Nanobody substitutions against a CBS domain protein

A phenylalanine on a helix of this gammaproteobacterial CBS domain protein offers its ring to a nanobody, at a site that also spans strands and loops dotted with acidic side chains. All structures and binding outcomes described here come from computation, not from measurement.

Target sequence: MQTAADIMTKNLVTLPLTASLKDAHAITRDKGIRHLPIMEGEQFVGMLTQKRMMGAVINLLATYGANALERREGQTPVRELVEVDCATVTPDTPLLAVTDFFLKHRHGCLPVVDENGKLVGMLTSSDFVRLCRNLLASLA

Starting nanobody: DVQLQESGGGLVQAGGSLRLSCAASGSLSSFQNVGWWRQAPGKEREFVARIWKGGSTYLADSVKGRFTISIDSAENTLALQMNRLKPEDTAVYYCFAQPMPPYWGQGTQVTVSS

Numbering is sequential along each chain, without an antibody scheme. The nanobody's binding loops are CDR1, CDR2 and CDR3. Each variant is compared with the parent sequence, meaning the best design so far.

Problem. In CDR3, Pro99 goes to Glu and Pro101 to Phe. How does the variant compare?

Solution. It is predicted to improve binding and becomes the parent sequence. Neither proline makes lasting contact with the target. The nanobody's new Phe101 rests against the target's Phe101, that helical ring, and His105, while Glu99 only grazes target Thr88. Nanobody Met100 trades target Leu110 for Ala97. Aromatic packing is a plausible benefit, but the substitutions are not tested separately.

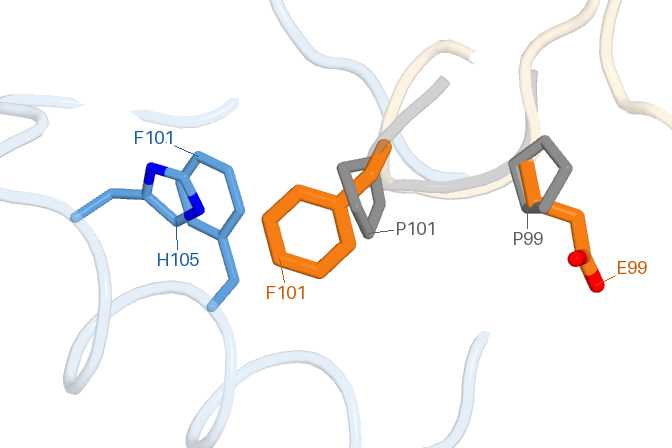
Pro101 to Phe and Pro99 to Glu near target Phe101 and His105, with old side chains gray, new ones orange and target residues blue. Only one of the repeated predictions is pictured each time, with dashes for its possible hydrogen bonds; the text goes by what most predictions agree on, which may be fewer bonds.

Problem. What follows from Gly54 to Tyr and Ser56 to Arg in CDR2?

Solution. The predicted effect is strongly negative. Gly54 shares a backbone hydrogen bond with target Glu115, and Ser56 bonds to the backbone of target Asn116. The replacements lean on those residues without the bonds, and nanobody Arg50 and Trp52 lose hold of target Phe44. The added bulk of either or both may displace this tight turn.

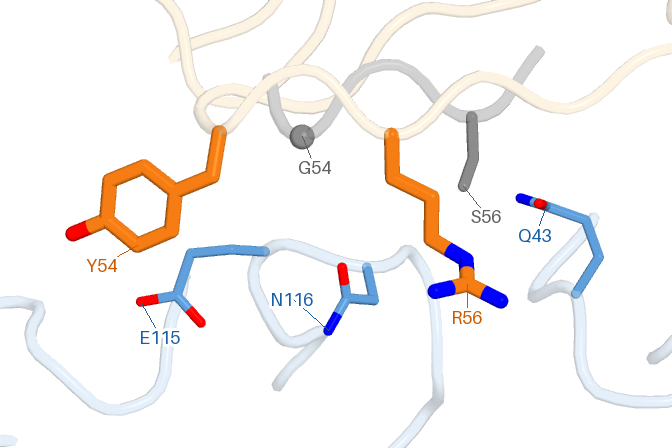
Gly54 to Tyr and Ser56 to Arg, with target Gln43, Glu115 and Asn116.

Problem. Take Lys53 to Glu and Gly54 to Asn in CDR2, with Phe101 to Tyr in CDR3. What happens?

Solution. The variant comes out far behind in the prediction. Lys53 lies against target Glu115, whereas Glu53 hardly reaches it, perhaps because like charges repel. Asn54 adds hydrogen bonds to target Glu115 and Asn116, and Tyr101 adds one to target His105. However, nanobody Gln32 and Ser56 lose their bonds to the backbone of target Val113 and Asn116, respectively. New hydrogen bonds do not guarantee a gain, and no single substitution can be blamed here.

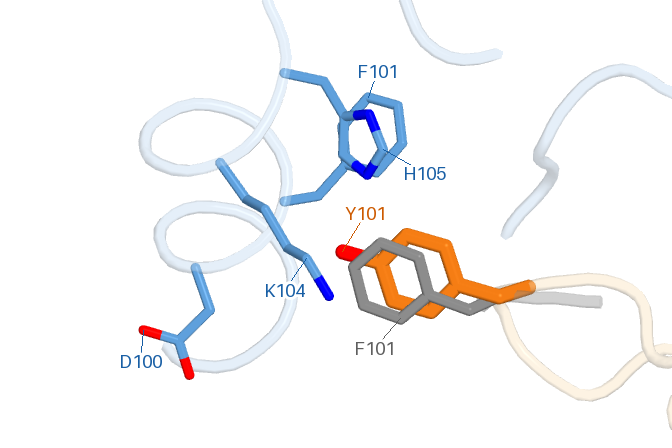
Phe101 to Tyr, with target Phe101, Lys104 and His105.

Problem. How does the design respond to Gly54 to Ala in CDR2 and Phe101 to Asn in CDR3?

Solution. The pair is predicted to be tolerated, with little change, so the parent sequence stays. Ala54 keeps the backbone bond to target Glu115 and nestles against it. Asn101 gives up most of the packing on target Phe101 and His105. Meanwhile, nanobody Glu44 gains a salt bridge to target Arg52. Gains may offset losses, or the nanobody's ring at 101 may matter less than its contacts suggest.

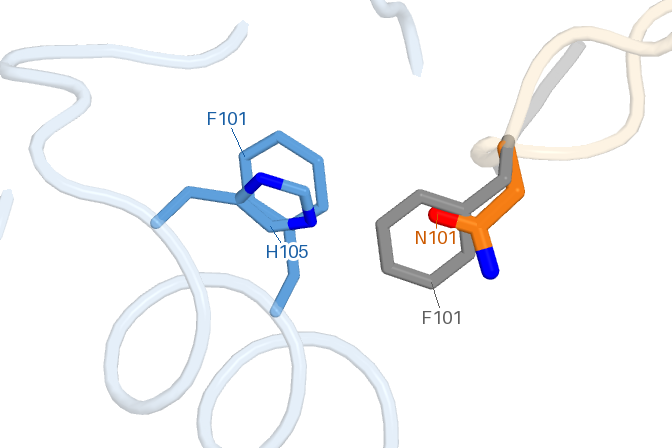
Phe101 to Asn, with target Phe101 and His105.

Problem. What does Trp52 to Glu do in CDR2?

Solution. It is predicted to be severely damaging, and the model finds no reliable binding arrangement. In the parent sequence, Trp52 spans target Phe44, Val113, Asn116 and Gly117. Glutamate probably cannot cover this partly hydrophobic surface, and it would bring negative charge near the acidic loop holding target Glu115.

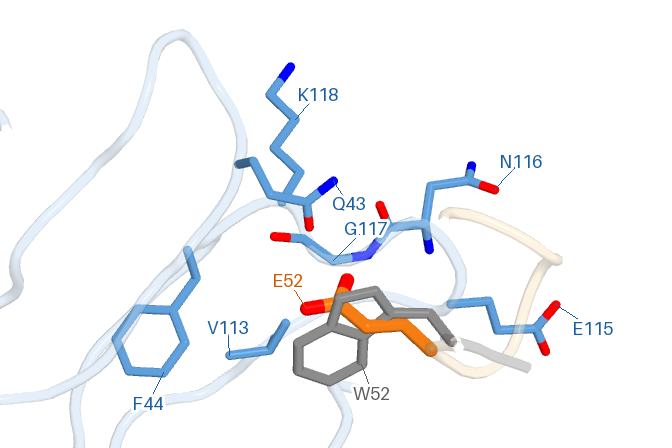
Trp52 to Glu, overlaid on the parent's pose, with target Phe44, Val113, Glu115, Asn116 and Gly117.

Problem. What is the effect of Pro102 to Arg in CDR3?

Solution. The substitution is predicted to be advantageous and is carried forward. Proline has no persistent partner, whereas arginine lies against target Asp85 and forms a salt bridge with it. Pairing these opposite charges is the likely benefit, although nanobody Thr57 also gains a backbone hydrogen bond to target Gln43.

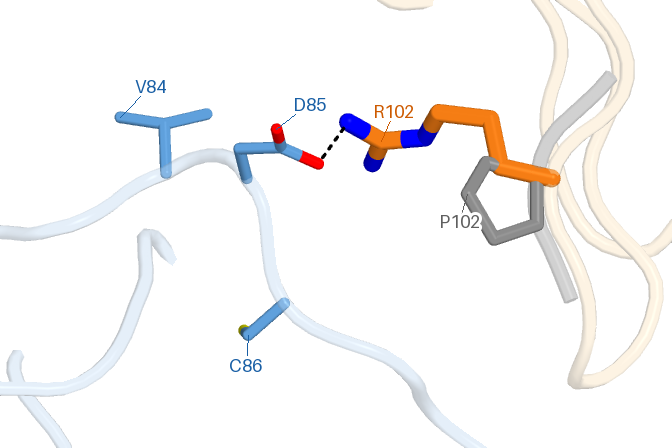
Pro102 to Arg, with target Val84, Asp85 and Cys86.

Problem. How does Tyr58 to Asn, in CDR2, fare?

Solution. It is predicted to impair binding. The tyrosine covers target Leu17, Glu40 and Val45, while the shorter asparagine leaves them and hydrogen-bonds to target Gln43. That polar contact apparently does not repay the loss of a ring over hydrophobic side chains.

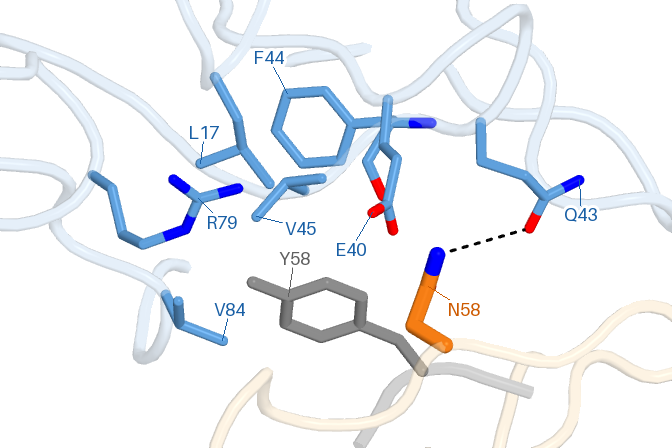
Tyr58 to Asn, with target Leu17, Glu40, Gln43 and Val45.

Problem. Combine Gln32 to Leu in CDR1, Trp52 to Gln in CDR2 and Arg102 to His in CDR3. What results?

Solution. The predicted effect is heavily negative, and the complex can no longer be modelled with confidence. Gln32 hydrogen-bonds to target Thr88 and the backbone of Val89 and Val113, which a leucine side chain cannot do. Gln52 lacks tryptophan's broad ring, and His102, shorter and mostly neutral, is a poor substitute in the salt bridge with target Asp85. Any of these could contribute.

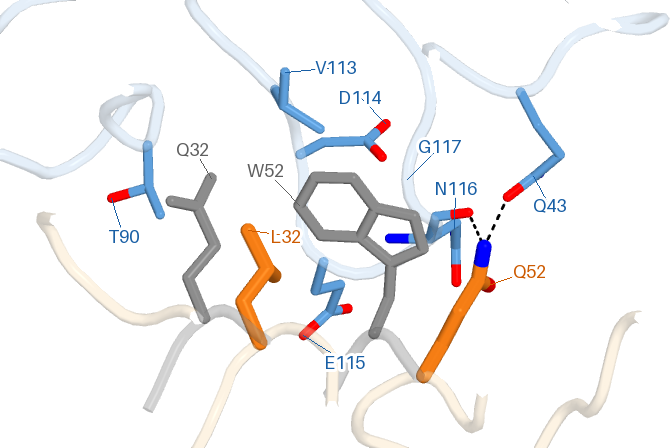
Trp52 to Gln and Gln32 to Leu, with target Gln43, Thr90, Val113 and Asn116.

Problem. What comes of Thr57 to Tyr in CDR2, together with Phe101 to Tyr and Arg102 to Lys in CDR3?

Solution. The variant comes out ahead in the prediction and becomes the parent sequence. Tyr57 keeps the backbone bond to target Gln43, Tyr101 still rests on target Phe101 and His105, and Lys102 retains the salt bridge to target Asp85. Nanobody Trp52 gains a hydrogen bond to target Gln43, while nanobody Gln98 loses one to Thr88. Such modest shifts do not clearly explain the gain.

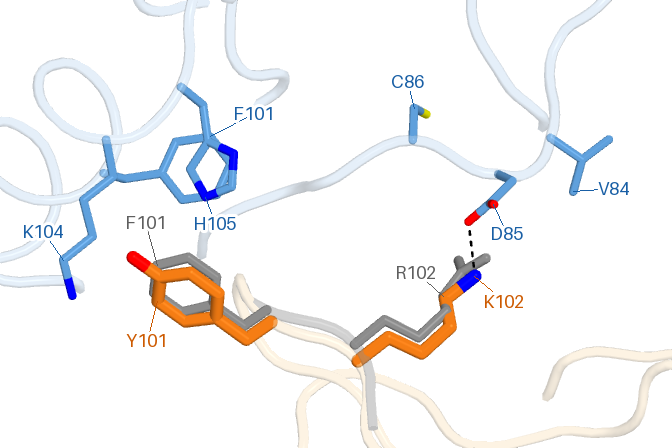
Phe101 to Tyr and Arg102 to Lys, with target Asp85, Phe101 and His105.

Problem. Where does Arg50 to His, in CDR2, leave the design?

Solution. It is predicted to impair binding greatly. Arginine reaches the backbone of target Phe44 and Val45 with hydrogen bonds, whereas histidine merely brushes target Gln43. Nanobody Trp52 also loses Gln43, and Lys53 loses its backbone bond to target Glu115. Arginine's long reach seems to help seat the whole loop.

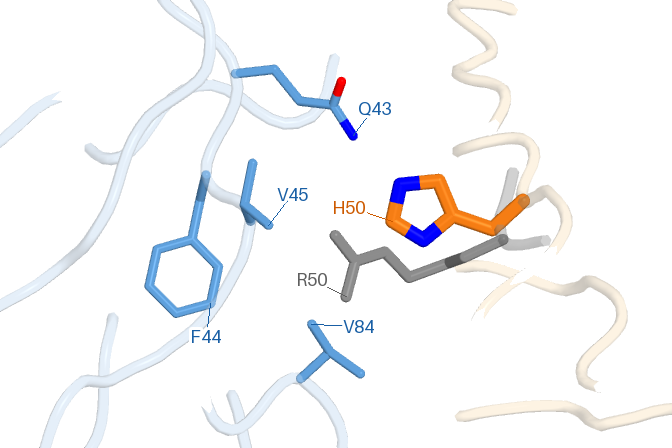
Arg50 to His, with target Gln43, Phe44 and Val45.

Problem. What changes with Lys102 to Leu in CDR3?

Solution. The predicted effect is negative. Leucine sits against target Asp85 but cannot form lysine's salt bridge. Together with the earlier gain from arginine, this suggests that the position rewards positive charge more than simple contact.

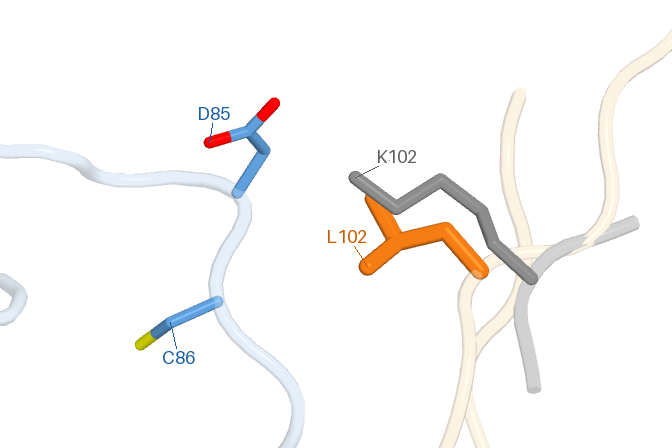
Lys102 to Leu, with target Asp85 and Cys86.

Problem. Consider Gln32 to Leu in CDR1, Tyr58 to Asp in CDR2 and Met100 to Phe in CDR3. What is the outcome?

Solution. The combination is predicted to be highly damaging. Leu32 loses glutamine's hydrogen bonds and retains only packing on target Thr90. Asp58 abandons target Leu17, Glu40 and Val45. Phe100 keeps methionine's contacts with target Val89, Ala97 and Phe101 and adds Thr93. The losses at 32 and 58 are the likelier causes, but phenylalanine's own effect is unresolved.

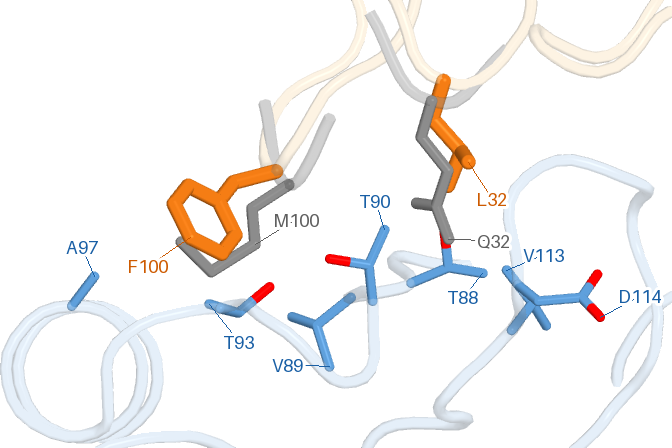
Met100 to Phe and Gln32 to Leu, with target Thr88, Val89, Thr90, Thr93 and Ala97.

Problem. How do Tyr57 to Asp and Tyr58 to Phe in CDR2 perform alongside Met100 to Lys in CDR3?

Solution. The variant falls well behind in the prediction, by a large margin. Asp57 preserves the backbone bond to target Gln43, and Phe58 preserves tyrosine's packing. Lys100, however, withdraws from target Val89 and Phe101 and only skims Ala97 and Asp100. A charge on this hydrophobic patch is the leading suspect, though it is not tested alone.

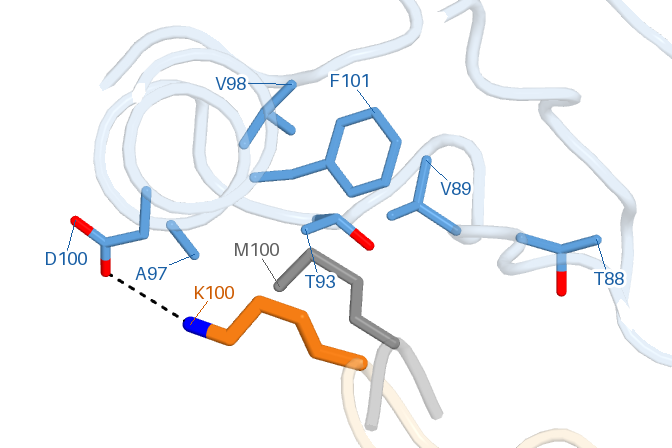
Met100 to Lys, with target Val89, Ala97, Asp100 and Phe101.

Problem. What does Tyr57 to Thr, in CDR2, do on its own?

Solution. The predicted effect is roughly neutral, and Tyr57 stays. Both residues bond to target Gln43 through the backbone, which probably makes the side chain secondary. The earlier gain that came with Tyr57 therefore more likely arises from Tyr101, Lys102 or both.

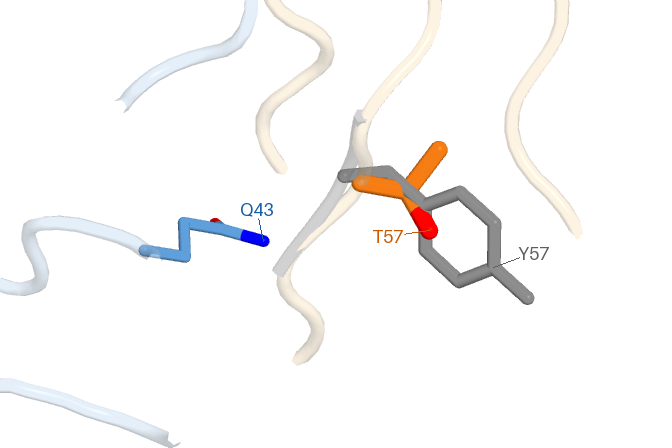
Tyr57 to Thr, with target Gln43.

Problem. How does Tyr58 to Trp, in CDR2, compare?

Solution. It is predicted to be tolerated without a clear gain, so the parent sequence is kept. Like tyrosine, tryptophan covers target Leu17 and Val45, and it also reaches Val84 and hydrogen-bonds to Glu40. Given the loss with asparagine, a large ring appears useful here, but a still larger one adds little.

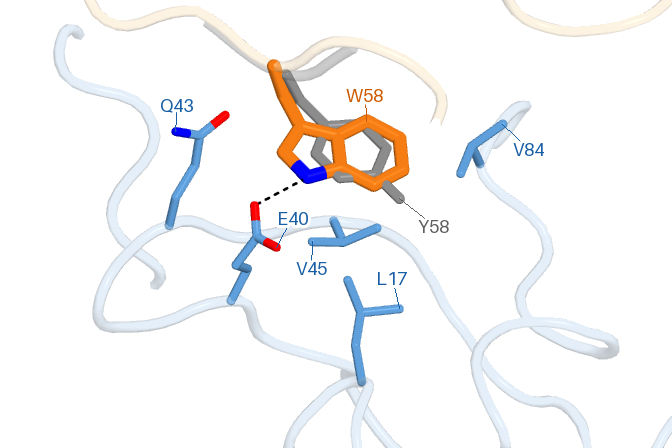
Tyr58 to Trp, with target Leu17, Glu40, Val45 and Val84.

The best design overall carries Thr57 to Tyr, Pro99 to Glu, Pro101 to Tyr and Pro102 to Lys. It comes out far ahead of the starting nanobody in the prediction, with a confidently modelled interface.

Final nanobody: DVQLQESGGGLVQAGGSLRLSCAASGSLSSFQNVGWWRQAPGKEREFVARIWKGGSYYLADSVKGRFTISIDSAENTLALQMNRLKPEDTAVYYCFAQEMYKYWGQGTQVTVSS

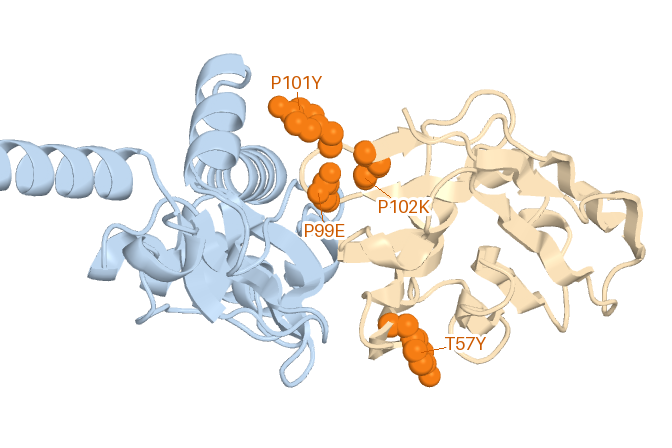
The final complex, with the target pale blue, the nanobody pale orange and side chains that differ from the start as orange spheres.

Against this target, the predictions favor a nanobody with Arg50 reaching the backbone of target Phe44 and Val45, Trp52 covering target Phe44 and Val113, a large aromatic residue at 58 over target Leu17 and Val45, and lysine or arginine at 102 facing target Asp85. Shortening Arg50, making 52 acidic, putting a small polar residue at 58 and removing the charge at 102 are all disfavored.

On evidence from combined substitutions only, the predictions also favor hydrogen-bonding Gln32, hydrophobic Met100 and small residues at 54 and 56, and caution against an acid at 53 beside target Glu115. An aromatic residue at nanobody position 101 suits the target's Phe101 and His105 but is not shown to be essential, and position 57 accepts either threonine or tyrosine.